Interviewer: The target is the chromosome partition protein Smc from Saezia sanguinis.

Target sequence: MFEQLKEQASKLEQEVKLKKELEAEDKEVLKQLSLDLNAHAAGESADQRDALIERLNTSYGKFHEKHPELSVVLQSAMQILQNMGV

Starting minibinder: MSRAERAERRALRRIRRIRRRLERAIANGGDKREALRLYKLLKDPPKAPRARRAFLRLQLDAINVIDA

The predicted pose of the binder on its target:
Amino acid sequence: MFEQLKEQASKLEQEVKLKKELEAEDKEVLKQLSLDLNAHAAGESADQRDALIERLNTSYGKFHEKHPELSVVLQSAMQILQNMGV
Amino acid sequence: MSRAERAERRALRRIRRIRRRLERAIANGGDKREALRLYKLLKDPPKAPRARRAFLRLQLDAINVIDA
Repeated sequence: MFEQLKEQASKLEQEVKLKKELEAEDKEVLKQLSLDLNAHAAGESADQRDALIERLNTSYGKFHEKHPELSVVLQSAMQILQNMGV
Repeated sequence: MSRAERAERRALRRIRRIRRRLERAIANGGDKREALRLYKLLKDPPKAPRARRAFLRLQLDAINVIDA
């Protein structure tokens, strides 16, 4: 679970680097999401799983139609986080 | 009954209604158009922790039908 979460964080960072069409503000939001996913996977983040899921969902809704590859990474990260809360 | 308690009850009732609709969409062969409609109704998570957790689970369940 934690290794899978780190994998999605890495994919998110890679997608941000590849998508030149993204606004600078959107890139900053997605970069911070990647950092926070890594921190959660390393056990450095306190009980903020639900807040992280909320942030991922906001980005999913924003990018779902125009950036399907990015939205798949966001969906996968949400699923991993939900599974960790079981 | 406090305002916070009323707000949480309203949120939980709404979540239950949407959950039942999503369950019907799943039972009907994974109706993606209905799942998308339901996902679009799920904006602004409630603040109360129990309702918020239920809301977030429902959102992801709808997404999983949409992108199945």

Designer: All the structures and binding effects here are computed, not measured.

Interviewer: The first swap is Tyr39 to Phe, in the binder's second helix. The tyrosine hydrogen-bonds to target Asn57 and rests against target Tyr60. Is this variant a stronger or weaker binder?

Designer: Neither; it is predicted to be about on par, so the starting sequence remains the working design. Its placement is uncertain, but the tie suggests the hydroxyl is dispensable.

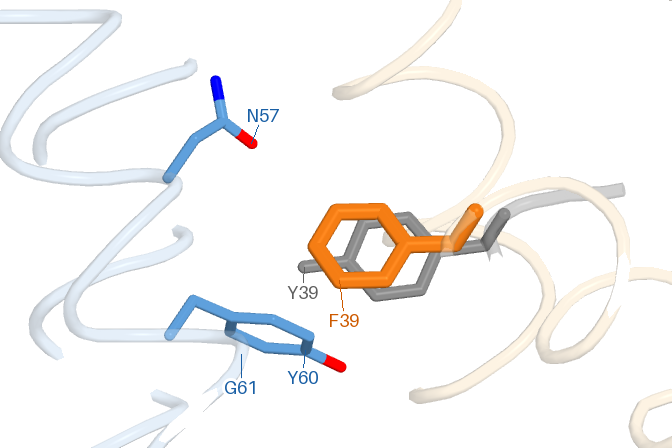
Tyr39 to Phe, with the old side chain gray, the new one orange, and target Asn57, Tyr60 and Gly61 blue. Here and below, any dashes link polar atoms that lie close in one sampled model; the discussion ignores those that don't recur across predictions.

Interviewer: In the binder's third helix, Asn64 hydrogen-bonds to target Gln75 and Gln79. Does Asn64 to Ser keep, gain or lose binding?

Designer: It is expected to lose binding. No reliable pose emerges, but serine may be too short to bridge those glutamines.

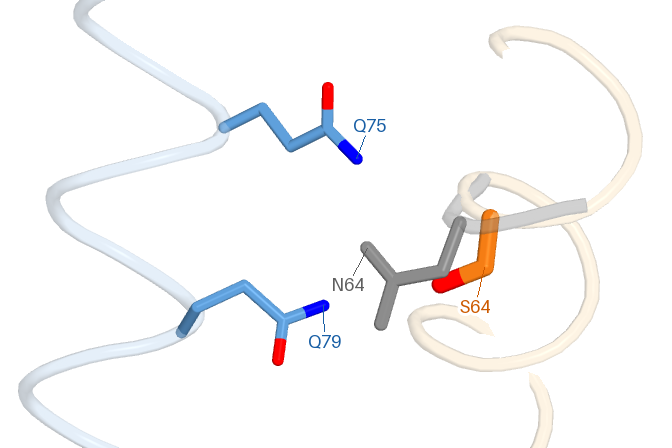
Asn64 to Ser, beside target Gln75 and Gln79.

Interviewer: Next, Tyr39 to Ser comes with Arg53 to Ser, where the binder's arginine grazes target Asp50. Does the pair improve or worsen binding?

Designer: It worsens predicted binding and leaves the placement unclear. Losing the ring against target Tyr60 or the positive charge near Asp50 could each be responsible.

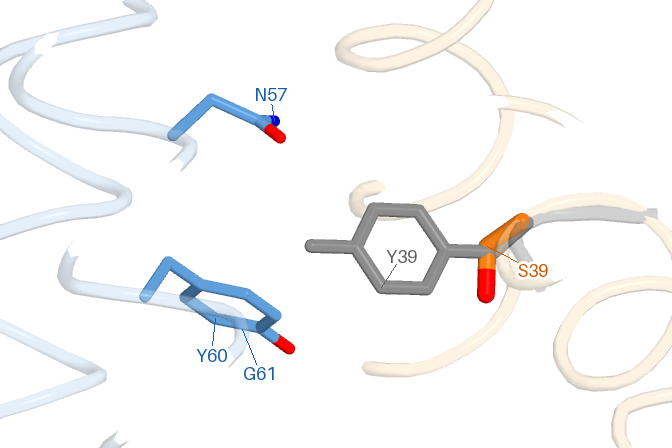
Tyr39 to Ser, overlaid on the earlier pose, with target Asn57, Tyr60 and Gly61.

Interviewer: Binder Leu60, in the third helix, nestles against target Met78, Gln79 and Gln82. Where does Leu60 to Tyr stand relative to the working design?

Designer: Behind it in predicted binding, with no dependable pose. A long, rigid ring probably fits this patch less well than a compact, greasy leucine.

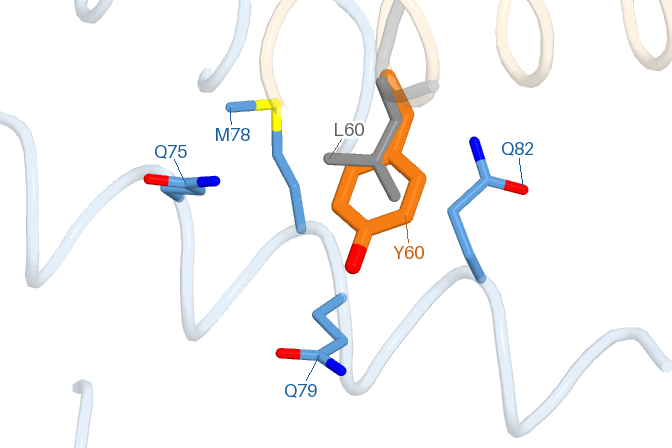
Leu60 to Tyr, among target Gln75, Met78, Gln79 and Gln82.

Interviewer: Binder Ile66 lightly brushes target Tyr60 and His64. Is complex formation favored or disfavored by Ile66 to Pro?

Designer: Disfavored, in the prediction. The new contacts are uncertain, but proline lacks the backbone hydrogen a helix needs and may distort the end of the third helix.

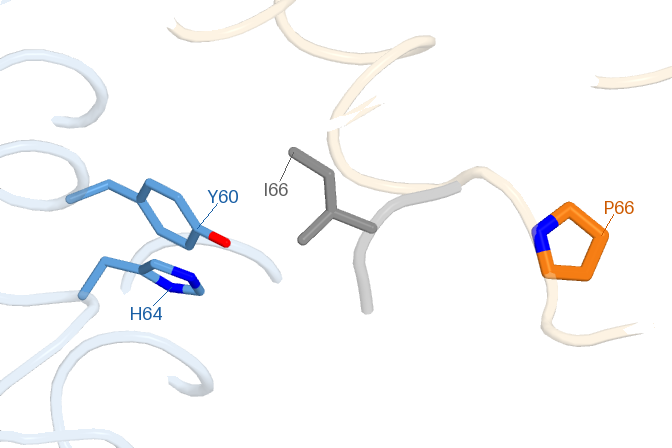
Ile66 to Pro, overlaid on the earlier pose, near target Tyr60 and His64.

Interviewer: Binder Ala62, in that same helix, has no consistent contact with the target. Is Ala62 to Val stronger or weaker?

Designer: Stronger, as modelled, and it becomes the working design. Valine has no consistent contact either, so the interface doesn't explain the gain. Perhaps it improves the binder's internal packing.

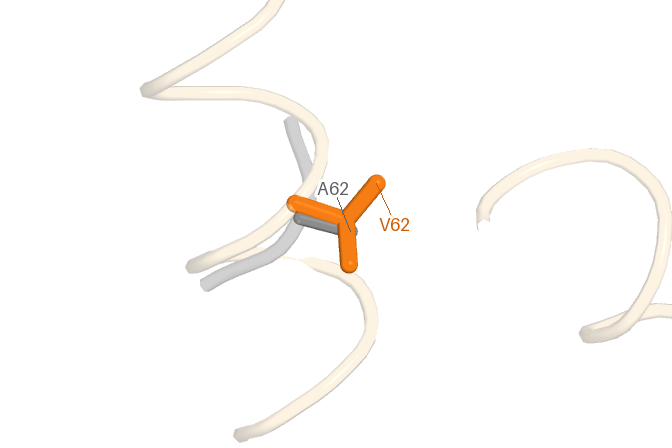
Ala62 to Val, with no target residue close enough to draw.

Interviewer: Now Leu56 to Arg accompanies Leu60 to Tyr. Binder Leu56 lies against target Asp50, Ile53 and Glu54, with a backbone hydrogen bond to Gln82. Is binding kept, gained or lost?

Designer: A large loss is expected, and the pose is unresolved. The tyrosine alone was already unfavorable. Arginine might seem suited to the nearby acids, but it may give up nonpolar packing against target Ile53.

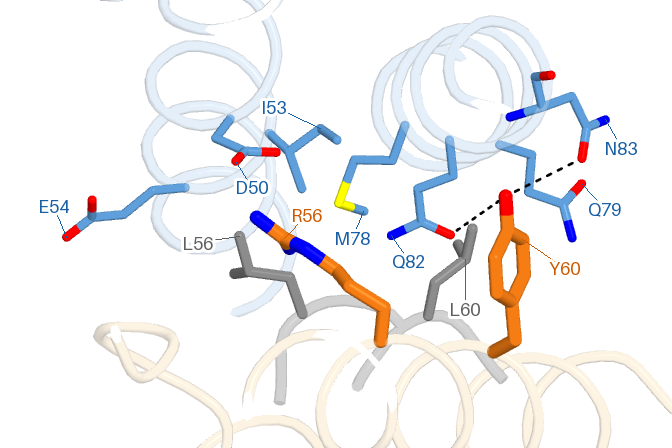
Leu56 to Arg and Leu60 to Tyr, with target residues including Asp50, Ile53, Glu54, Met78 and Gln82.

Interviewer: Binder Arg57 only skims target Gln82. Does Arg57 to His improve or worsen binding?

Designer: It worsens predicted binding greatly, with no trustworthy placement. So faint a contact hardly explains that, though histidine is shorter, mostly uncharged and less comfortable in a helix.

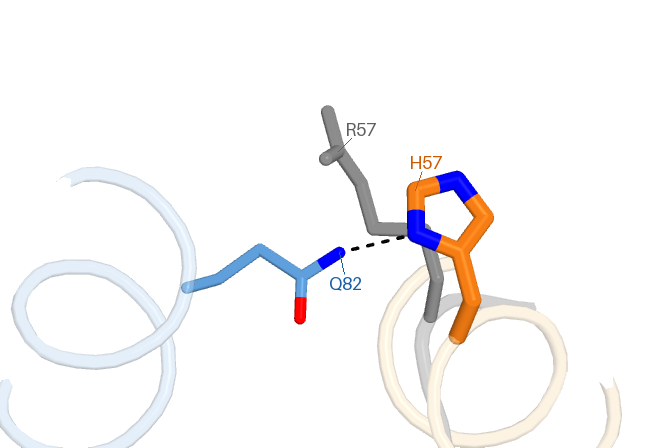
Arg57 to His, near target Gln82.

Interviewer: Where does Arg57 to Lys stand, replacing the same arginine?

Designer: About level in predicted binding, so the working design is unchanged. Lysine also skims target Gln82, and presumably substitutes well because it stays long, flexible and positive.

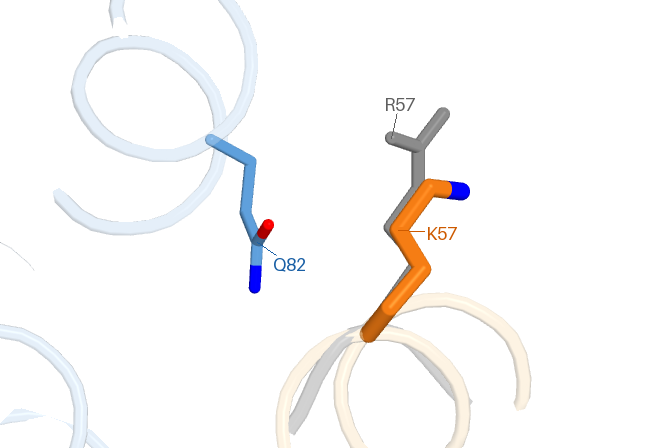
Arg57 to Lys, near target Gln82.

Interviewer: What about Tyr39 to Phe together with Arg57 to Lys? In the working design, the tyrosine lies against target Tyr60 and Gly61 and hydrogen-bonds to that glycine's backbone. Is the complex favored or disfavored?

Designer: Favored, by the calculation, and both swaps carry forward. Phenylalanine keeps the packing without the hydrogen bond, while lysine settles more fully against target Gln82. Each looked neutral alone, the phenylalanine before Val62 was present, so neither gets sole credit.

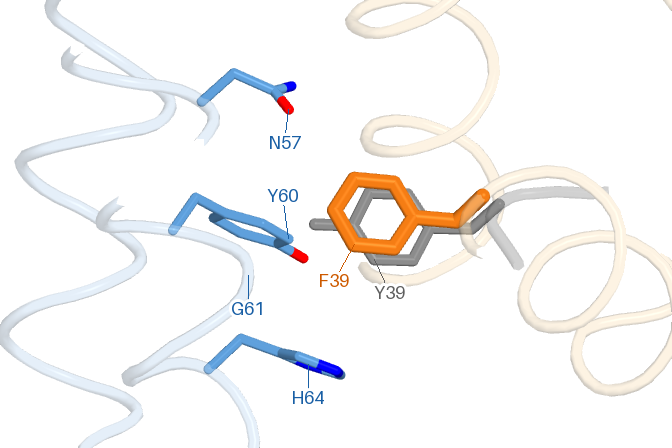
Tyr39 to Phe, beside target Asn57, Tyr60, Gly61 and His64.

Interviewer: Near the binder's C-terminus, Asp67 hydrogen-bonds to target Tyr60 and leans on both it and Gln75. Is Asp67 to Leu stronger or weaker?

Designer: Much weaker, in the prediction, and without a settled pose. Leucine's side chain cannot hydrogen-bond, which probably matters beside the tyrosine's hydroxyl.

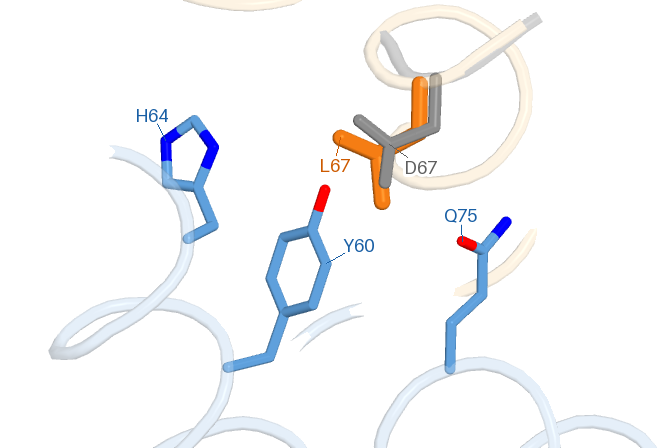
Asp67 to Leu, overlaid on the earlier pose, with target Tyr60, His64 and Gln75.

Interviewer: Take Leu56 to Phe with Ile66 to Leu, the former against target Asp50, Ile53 and Glu54, the latter just reaching Tyr60 and His64. Does binding hold, rise or fall?

Designer: It is expected to fall sharply, and the new contacts are unclear. A ring may crowd the space Leu56 fills, but the swap at 66 could contribute too.

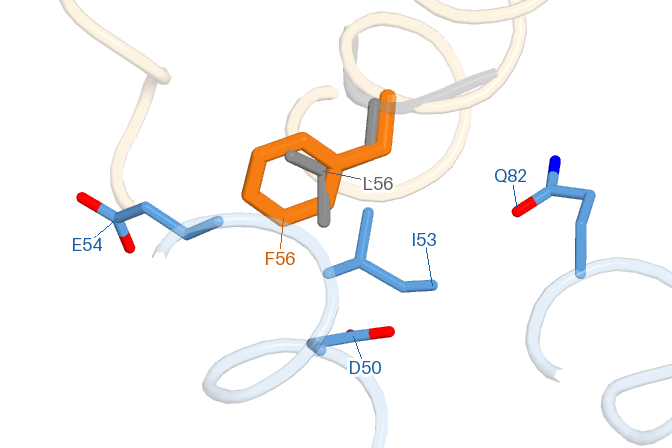
Leu56 to Phe, among target Asp50, Ile53, Glu54 and Gln82.

Interviewer: Then Leu56 to Trp comes with Asp67 to Ala, replacing that same leucine and the hydrogen-bond partner of target Tyr60. Does this improve or worsen binding?

Designer: It worsens modelled binding substantially, with no convincing pose. Tryptophan may be too bulky, and alanine has no polar tip; their effects cannot be separated.

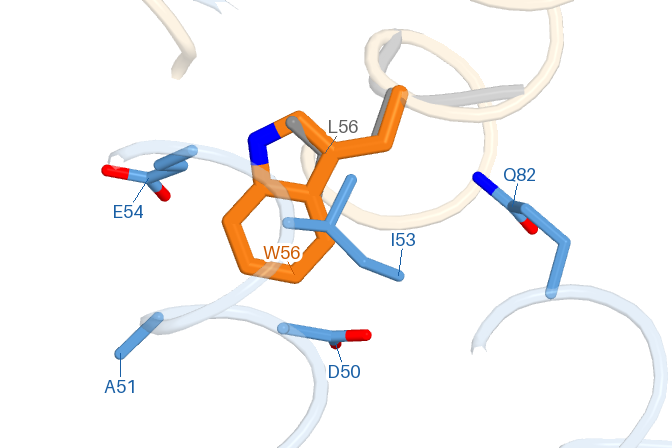
Leu56 to Trp, overlaid on the earlier pose, with target Asp50, Ala51, Ile53, Glu54 and Gln82.

Interviewer: Binder Arg53, in the third helix, makes glancing contact with target Arg49 and Asp50. Where does Arg53 to Glu stand?

Designer: Far behind the working design in predicted binding. The placement is doubtful, but a negative charge plausibly repels target Asp50 and the nearby Asp47 and Glu54. Charge can matter even with little direct contact.

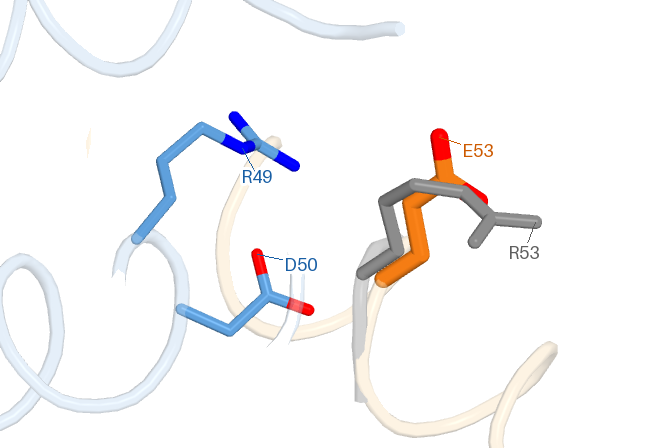
Arg53 to Glu, near target Arg49 and Asp50.

Interviewer: Back at Asp67, beside target Tyr60 and Gln75, is complex formation favored or disfavored by Asp67 to Asn?

Designer: Strongly favored, as computed, and this becomes the working design. Asparagine keeps the packing and the hydrogen bond to target Tyr60, and adds hydrogen bonds to Ser71 and Gln75. Its amide can donate as well as accept, whereas aspartate only accepts, which likely suits this neutral, polar patch.

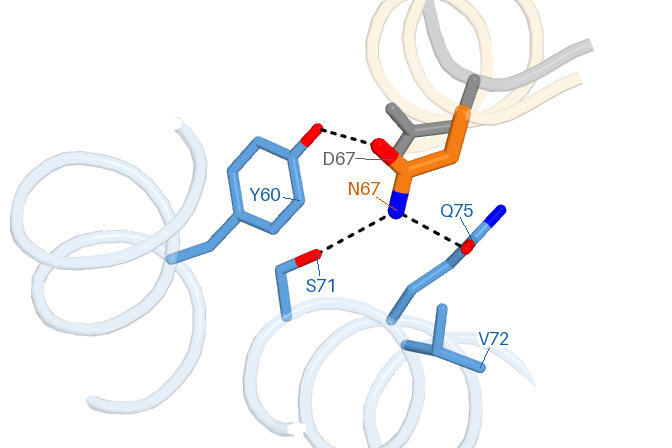
Asp67 to Asn, with target Tyr60, Ser71, Val72 and Gln75.

Interviewer: Binder Asn64 still hydrogen-bonds to target Gln75 and Gln79. Is Asn64 to His stronger or weaker?

Designer: Predicted to be far weaker, with its position on the target unresolved. Since serine also fell short, the glutamines seem to need the amide's particular reach and geometry, beyond mere polarity.

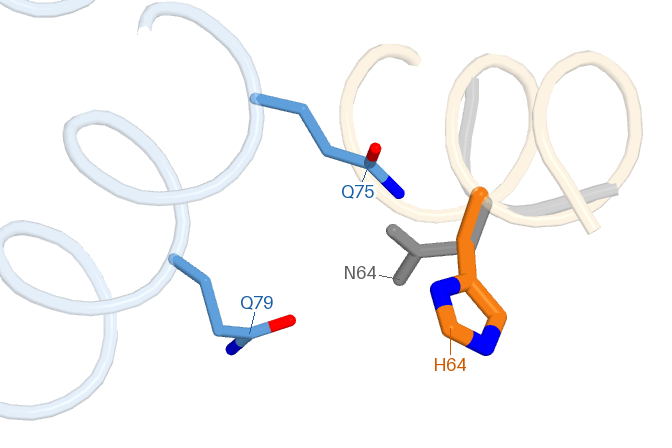
Asn64 to His, overlaid on the earlier pose, beside target Gln75 and Gln79.

Interviewer: Binder Phe39 now rests on target Asn57, Tyr60 and Gly61. Does Phe39 to Lys keep, gain or lose binding?

Designer: A heavy loss is expected, and no firm pose appears. Glycine has no side chain, so it probably leaves a flat spot that a ring covers better than a flexible, charged chain.

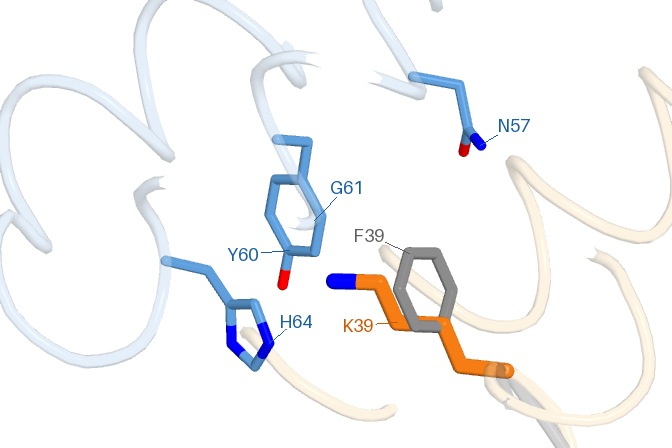
Phe39 to Lys, overlaid on the earlier pose, with target Asn57, Tyr60, Gly61 and His64.

Interviewer: Binder Lys47 sits in a loop, with no lasting target contact. Does Lys47 to Ser improve or worsen binding?

Designer: Neither; it looks neutral in the prediction and is not carried forward. Serine also stays clear of the target, which probably explains the indifference.

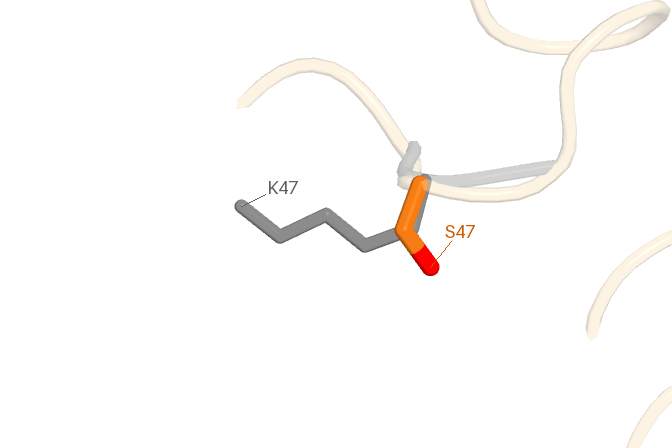
Lys47 to Ser, with no target residue close enough to draw.

Interviewer: Which design comes out best overall?

Designer: The one carrying Tyr39 to Phe, Arg57 to Lys, Ala62 to Val and Asp67 to Asn. Its predicted binding is far better than the start's, and its interface is confidently modelled.

Final sequence: MSRAERAERRALRRIRRIRRRLERAIANGGDKREALRLFKLLKDPPKAPRARRAFLKLQLDVINVINA

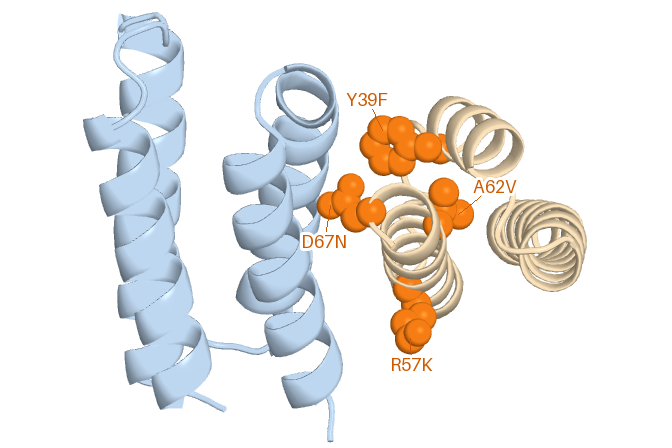
The final complex, with the target pale blue, the binder pale orange and the changed side chains as orange spheres.

Interviewer: What does this target want from a binder?

Designer: The predictions favor a helix laid against the target's helices, with medium-sized nonpolar side chains in the middle. Binder Leu56 covers target Ile53, Leu60 meets Met78, and Ile63 lies against Tyr60, Gln75 and Met78, though Ile63 was never varied. From the neighboring helix, an aromatic ring at 39 covers target Tyr60 and Gly61.

At one end, they favor amides: binder Asn64 for target Gln75 and Gln79, and Asn67 for Tyr60, Ser71 and Gln75. At the other, positive charge appears to suit the acidic patch, with binder Arg52, also unvaried, forming salt bridges to target Asp47 and Glu54, and Arg53 near Asp50. Lysine or arginine suits binder position 57, and valine at 62 helps without steady target contact.

They disfavor an acid at binder position 53, histidine at 57, serine or histidine at 64, proline at 66, leucine at 67 and losing the ring at 39. Tyrosine at 60 is also best avoided, as probably are bulkier residues at 56, although those appeared only alongside other swaps.